Student: This site mixes acidic side chains, which need polar partners, with aromatic and aliphatic ones that favor burial. How does a nanobody serve both? The target is a DUF4258 domain-containing protein from Thermoproteota.

Target: MVVLSPLYSLHVSKHARERMEERRVSLDEVIEALEDPVQIVYDEENDVYLALGSNEIAVVYAARGRVVEIVTVLRRQEYEALVGRLQGRRYKVVY

Starting nanobody: EVQLVESGGGLVQPGGSLTLSCAASGSISSFALTAWYRQAPGKKRELVAGITSGGSTNYADSVKGRFTISRDNAKNSVYLQMNSLRAEDTAVYYCAVILTPADPRPHWGQGTLVTVSS

Folding the sequences together gives this model.
């Protein structure tokens, strides 16, 4: 699914949609996290970004031209456990 | 095409204050994020402070309570107020912008040197 905006388009994968339903995360909350992040890291191994929003939703996405492909969503605690465990070995802090 | 010009760096005594300014050639209201980074000799560039278009701020632990980031969309500028400066704050400070989540790599200015020395 592609959602268009002036600056970029979103594509939400089937996996991401399922995770959003499980965690009761709306598309608006995903957009808020992407546009109001408190941290952004880059996963060099998988070529994805992880953005933790001020709304405590983390979004895992790939940047493909002007398309943001949403791969999955995480709650803040899940994000912190993942990134804190692997940050020095895998994730590059962008923001 | 965004150009960023930092100013306000200089030599200051420990405990002193400086204000860094960043003037942008494009409207900063169109930027998703604006931020200050710094790089000391022999060290990696690190985030100092960031501010989103919505006004949310992020600070490195080492500067919390001493530095304040702000943005003035009308003046097309971003500021870093630095108080209670320490020798460890000596670095080249860079203004940066991130335009969109689809290209989250920062767009850098040229840098301004801050030296904190007795």
């Amino acid at each position: 699914m592609v959602v268009l905006s002036p600056l970029y388009s979103l594509h939400v994968s089937k996996h991401a949609r399922e995770r959003m339903e499980e965690r009761r995360v709306s598309l608006d909350e995903v957009i808020e996290a992407l546009e109001d992040p408190v941290q952004i890291v880059y996963d060099e191994e998988n070529d994805v970004y992880l953005a933790l929003g001020s709304n405590e939703i983390a979004v895992v996405y790939a940047a493909r031209g002007r398309v943001v492909e949403i791969v999955t969503v995480l709650r803040r605690q899940e994000y912190e456990a993942l990134v804190g465990r692997l940050q020095g070995r895998r994730y590059k802090v962008v923001y | 095409e965004v150009q960023l010009v930092e100013s306000g760096g200089g030599l200051v005594q420990p405990g002193g204050s400086l204000t860094l300014s960043c003037a942008a050639s494009g409207s900063i209201s169109s930027f998703a994020l604006t931020a200050w980074y710094r790089q000391a000799p022999g060290k990696k560039r690190e985030l100092v402070a960031g501010i989103t278009s919505g006004g949310s701020t992020n600070y490195a632990d080492s500067v919390k309570g001493r530095f304040t980031i702000s943005r003035d969309n009308a003046k097309n500028s971003v500021y870093l107020q630095m108080n209670s400066l320490r020798a460890e704050d000596t670095a080249v400070y860079y203004c940066a912008v991130i335009l969109t989540p689809a290209d989250p790599r920062p767009h850098w200015g040229q840098g301004t040197l801050v030296t904190v020395s007795s």

Tutor: Every structure and binding effect here is computed from models, not measured. Numbering runs sequentially along each chain, without an antibody scheme.

Initially, the binder's CDR2 hydrogen-bonds to target D36, V38 and Y95. Binder L33 and framework L47 rest against Y95, while CDR3 meets target L7, Y8, L34, Y49, Y61 and R66. Each mutant is compared with the working design, the best so far.

Student: What does P101Y do in CDR3?

Tutor: It reduces predicted binding. Tyrosine keeps proline's contacts with target Y8 and L34 and adds L4 and E35, but loses the backbone hydrogen bond to Y61. Binder L33 also leaves target P37. Those losses may outweigh the extra packing.

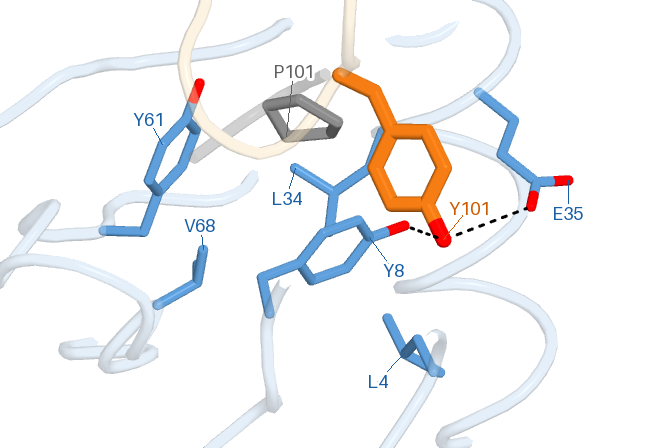
P101Y near target Y8, L34 and Y61, with the old side chain gray, the new one orange and target residues blue. In every panel, a dashed line is a polar contact in that particular model; the text follows the consensus of the predictions, so the two can differ.

Student: And S56F in CDR2?

Tutor: Predicted binding is reduced. Serine hydrogen-bonds to target D36, and phenylalanine has no hydroxyl to offer that carboxylate. This is a plausible cause, though the mutant cannot be placed reliably.

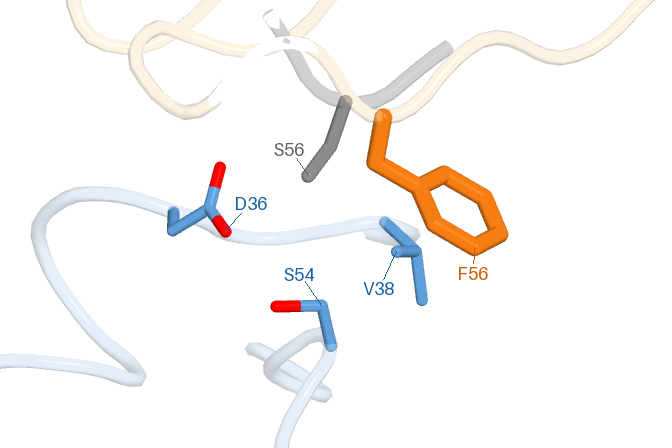
S56F beside target D36, V38 and S54.

Student: What about T100H+P101A?

Tutor: The pair reduces predicted binding. In the working design, threonine touches target L7, and proline sits against Y8 and L34. Removing proline could loosen the loop, but the mutant's pose is uncertain and neither substitution can be singled out.

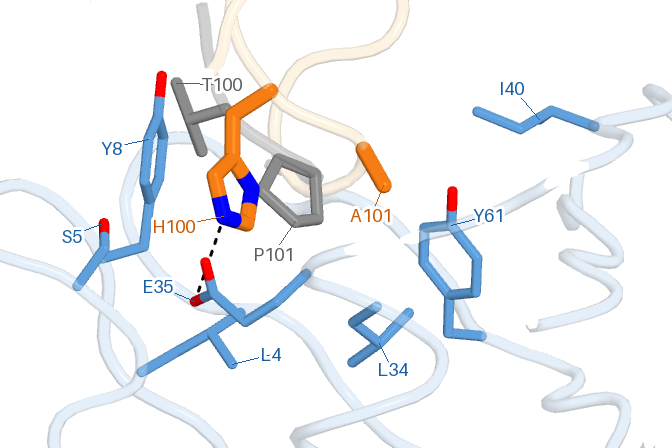
T100H+P101A near target Y8, L34 and Y61.

Student: How does N58D+P104G fare?

Tutor: Predicted binding is greatly reduced. Binder N58 hydrogen-bonds to the backbone of target V38, and binder P104 lies against target Y49. Aspartate lacks asparagine's donor group, while glycine removes a ring and adds flexibility. Either could matter, but there is no dependable pose to check.

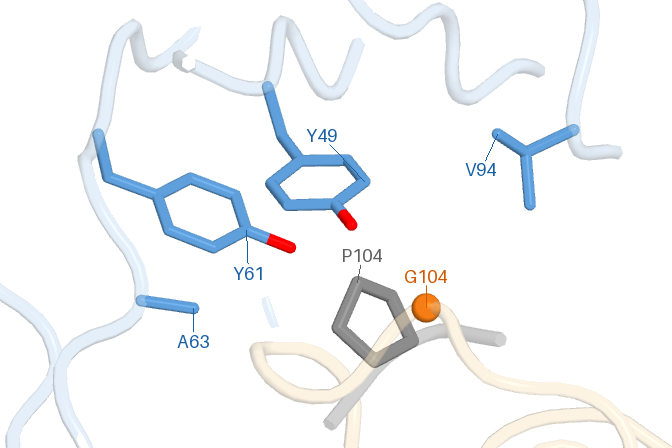
P104G, laid onto the earlier design's pose, near target Y49, Y61 and V94.

Student: What happens with G54R in CDR2?

Tutor: Predicted binding is improved. Glycine has no steady partner, whereas arginine lies along target E32 and D36 and forms a salt bridge with E35. A long, positive side chain seems to suit this acidic patch. G54R joins the working design.

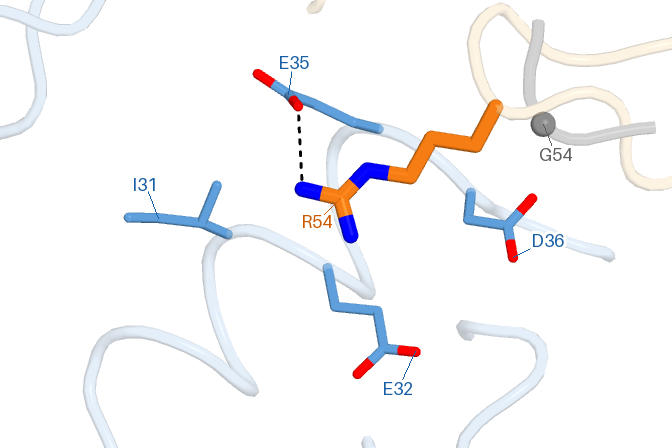
G54R beside target E32, E35 and D36.

Student: And G50M+T52M?

Tutor: Together they sharply reduce predicted binding. Binder position 50 goes from grazing target Y95 to contacting V38 and V94. Binder M52 covers target D36, P37 and V38 but lacks threonine's hydrogen bond to D36. Binder N58 also loses its bond to V38, although S53 gains one to the target backbone. The added bulk probably disturbs CDR2's polar contacts.

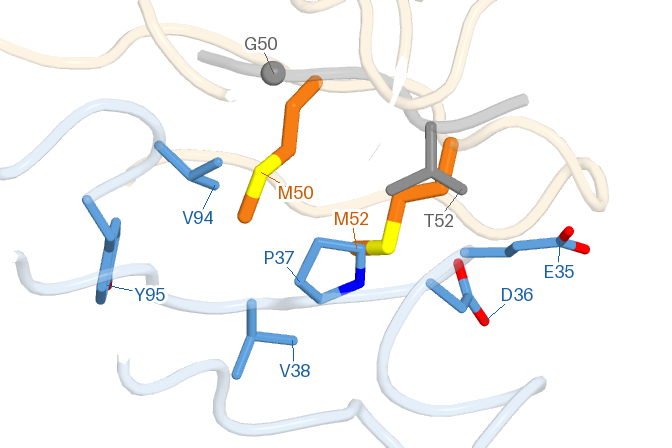
G50M+T52M near target D36, V38, V94 and Y95.

Student: What does R105P do?

Tutor: It leaves predicted binding essentially unchanged. Both side chains only brush target Y49, which may explain the tolerance, and new contacts from neighboring CDR3 residues to target Y8 and Y61 bring no clear gain. The working design keeps arginine.

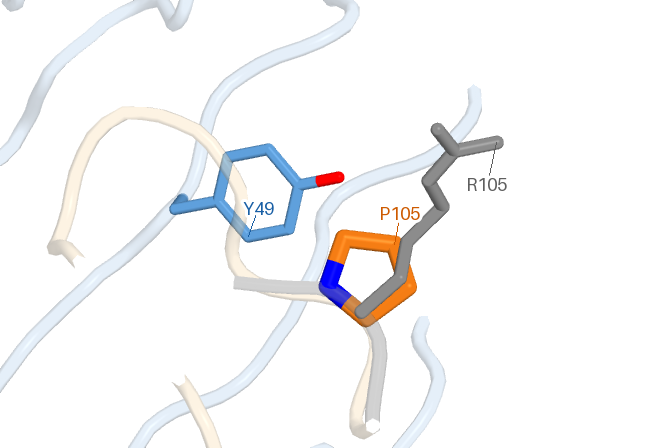
R105P near target Y49.

Student: How about T52L?

Tutor: Predicted binding is reduced. Leucine still touches target D36, but binder positions 52 and 56 both lose their hydrogen bonds to it. Framework contacts with target V94 and Y95 go too. New contacts, including a backbone bond from binder S53 to D36, apparently cannot make up for a greasy group beside the carboxylate.

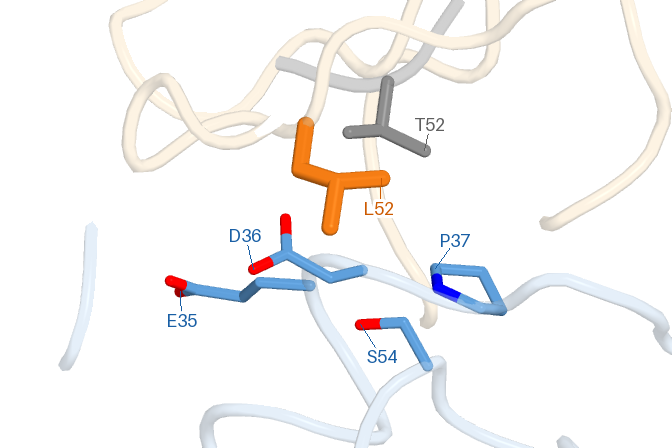
T52L beside target E35, D36 and P37.

Student: And T52S?

Tutor: This improves predicted binding. Serine preserves the hydrogen bond to target D36 and adds a backbone bond to Y95. Binder A35 and I51 also gain contacts with Y95, and N58 settles against target V38, though binder T100 leaves target L7. Dropping the methyl while keeping the hydroxyl may let CDR2 sit closer. T52S is carried forward.

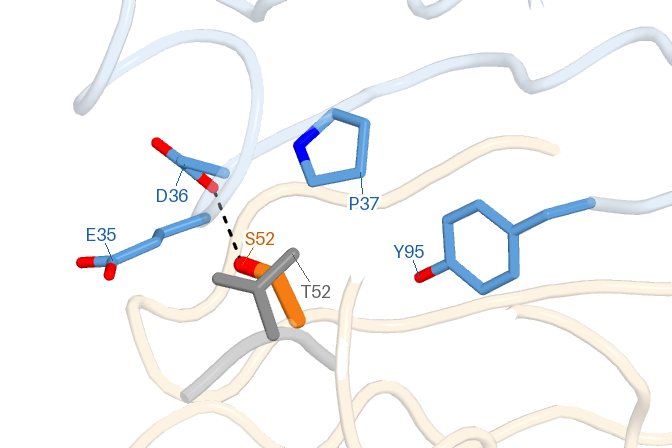
T52S beside target D36, P37 and Y95.

Student: What does A102S do in CDR3?

Tutor: Predicted binding is about the same. Serine rests against target R66 as alanine does, and its hydroxyl finds no new partner on the target. Alanine stays.

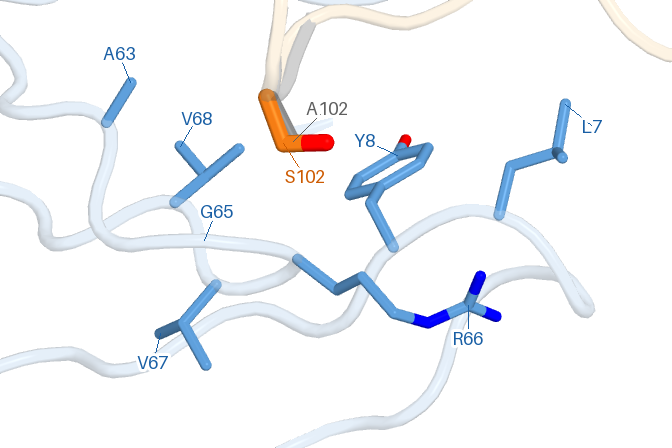
A102S near target Y8, R66 and V68.

Student: And A102V?

Tutor: Predicted binding is greatly reduced. Valine keeps target R66 and adds Y8 and V68, but binder P101 loses target L34, and binder A35 and S52 lose contacts with target Y95. Branching next to the backbone may shift the loop and, with it, the wider interface.

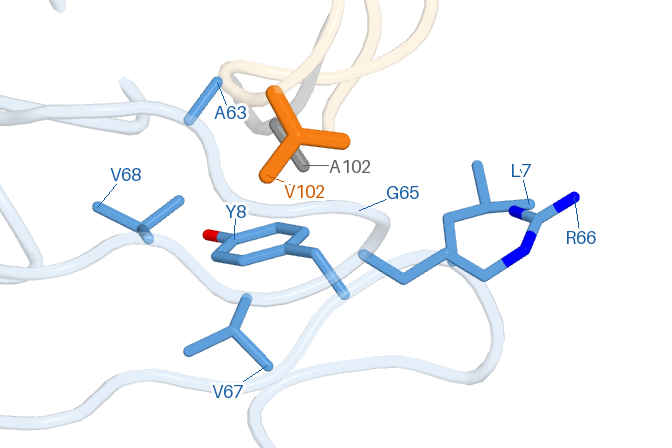
A102V near target Y8, R66 and V68.

Student: What about T34K in CDR1?

Tutor: It makes little difference to predicted binding and is not kept. Either residue merely grazes target Y95, so the new charge forms no salt bridge with the target. Binder F31 loses its contact with target S5 at no evident cost.

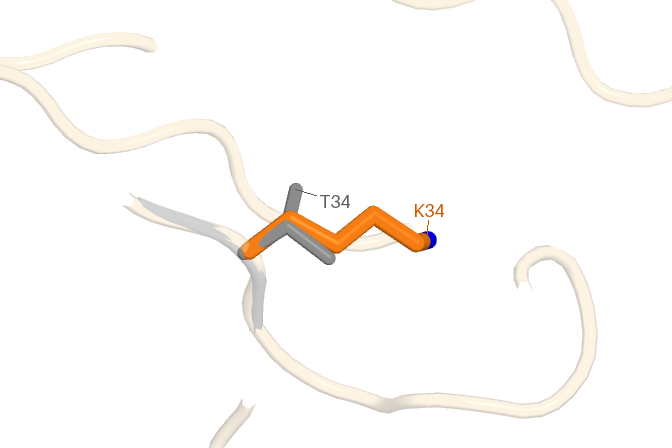
T34K, with no target residue close enough to be drawn.

Student: How does A32L+P101W fare?

Tutor: Predicted binding is improved, and both enter the working design. Leucine reaches target E35 and P37, where alanine has no stable contact. Tryptophan gives up target Y8, keeps L34 and adds L10, E35 and V68. Unlike tyrosine here, it retains the backbone bond to Y61. The broader packing seems to outweigh the loss of binder F31's contacts and S52's backbone bond, but neither substitution alone can be credited.

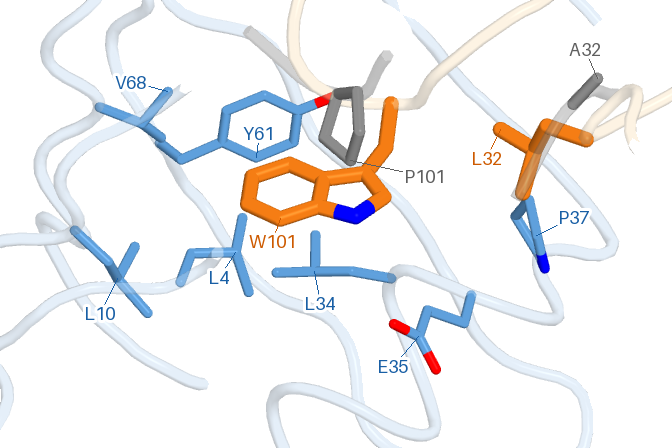
A32L+P101W among target L10, L34, E35, P37, Y61 and V68.

Student: What happens with T100I?

Tutor: It strongly reduces predicted binding. Threonine only skims target Y8, while isoleucine presses against it. The contacts do not explain this drop.

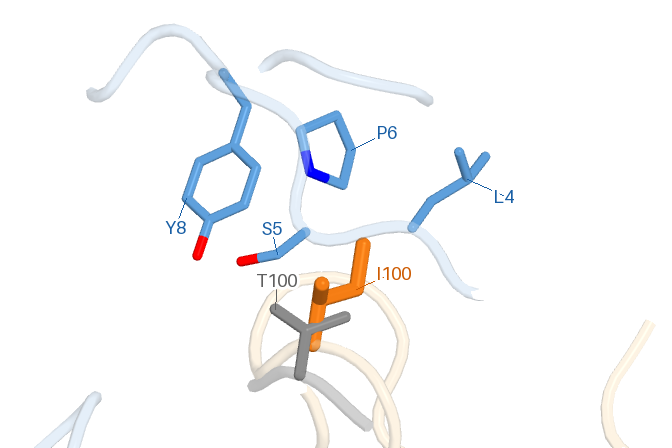
T100I near target S5, P6 and Y8.

Student: And I98Y+A102W?

Tutor: Predicted binding is greatly reduced. Isoleucine lightly touches target V94 and Y95, while tyrosine sits against V94. Tryptophan extends alanine's contact with target Y8 to L4 and V68. Binder N58 gains a bond to Y95's backbone, but binder L32 and P106 lose target P37 and V94, respectively. Crowding is possible, though this pair alone cannot show its source.

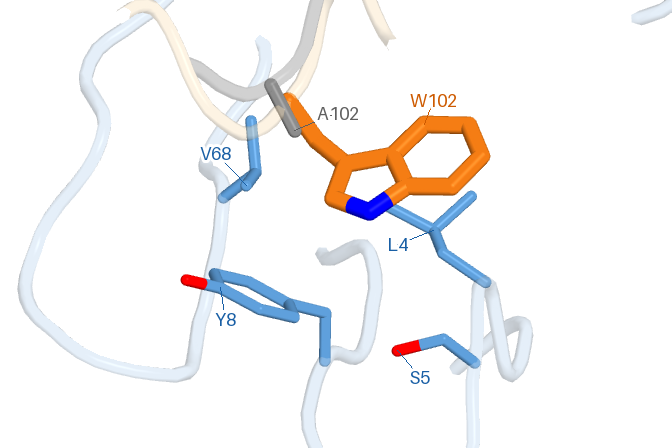
A102W from the paired mutant, near target L4, Y8 and V68.

Student: What does S52Y do?

Tutor: It reduces predicted binding by a large margin. Tyrosine contacts target P37, V38 and Y95 and bonds to the backbones of the latter two, but gives up serine's bond to D36. Binder R54 loses its salt bridge, I51 its bond to target Y95, and L33 its contact with target P37. The ring appears to gain contacts by displacing its neighbors.

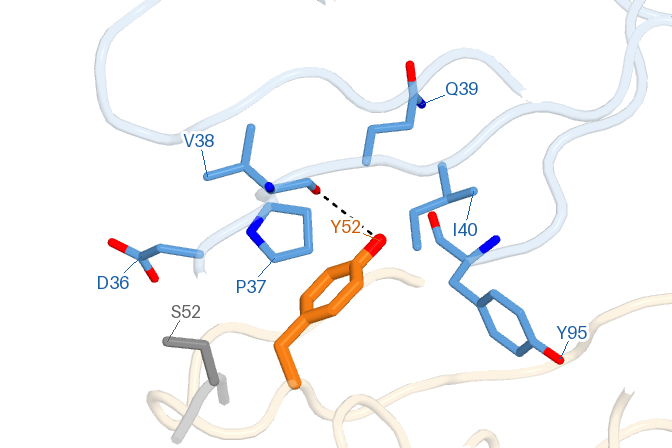
S52Y among target D36, P37, V38 and Y95.

Student: And A102W by itself?

Tutor: Predicted binding is roughly unchanged, so alanine stays. Tryptophan again adds target L4 and V68 to the Y8 contact, without benefit. This points to I98Y, alone or in combination, as the pair's problem. It also suggests that valine's trouble at binder position 102 is shape rather than size.

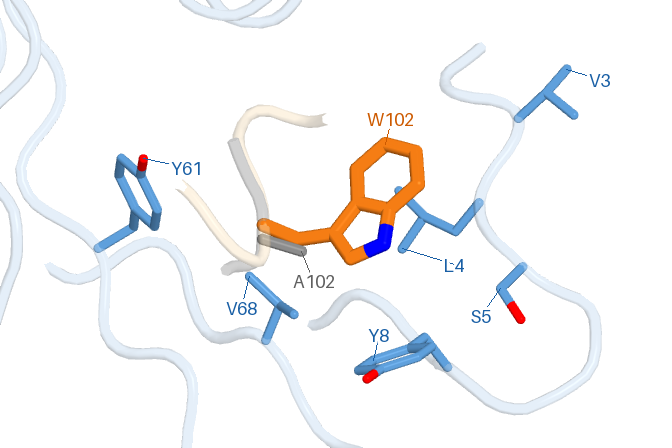
A102W near target L4, Y8, Y61 and V68.

Student: Which design ranks highest overall?

Tutor: The one carrying A32L+T52S+G54R+P101W. Its predicted binding is greatly improved over the start, and its interface is modelled with confidence.

Final nanobody: EVQLVESGGGLVQPGGSLTLSCAASGSISSFLLTAWYRQAPGKKRELVAGISSRGSTNYADSVKGRFTISRDNAKNSVYLQMNSLRAEDTAVYYCAVILTWADPRPHWGQGTLVTVSS

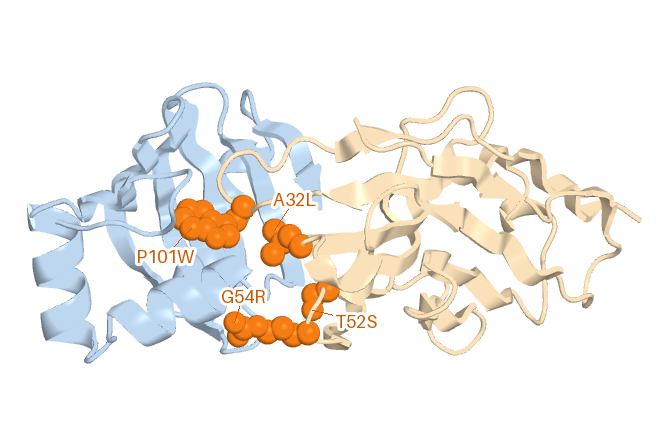
The final complex, with the target pale blue, the binder pale orange and side chains that differ from the start as orange spheres.

Student: So what does this target want from a binder?

Tutor: The predictions favor a polar CDR2 facing the acidic patch: small hydroxyl residues at binder 52 and 56 for target D36, arginine at 54 for target E35, and asparagine at 58 for target V38's backbone. They also favor nonpolar packing around it, with binder L32 on target P37 together with binder W101 on target L10, L34 and V68, its backbone bond to Y61 intact. Binder L33, A35 and L47 cover target Y95, and binder P104 meets target I40 and Y49.

They disfavor bulky replacements at binder 52 and 56, isoleucine at 100, tyrosine at 101, valine at 102 and probably tyrosine at 98. Extra packing tends to lower predicted binding when it costs the hydrogen bonds to target D36 or Y61.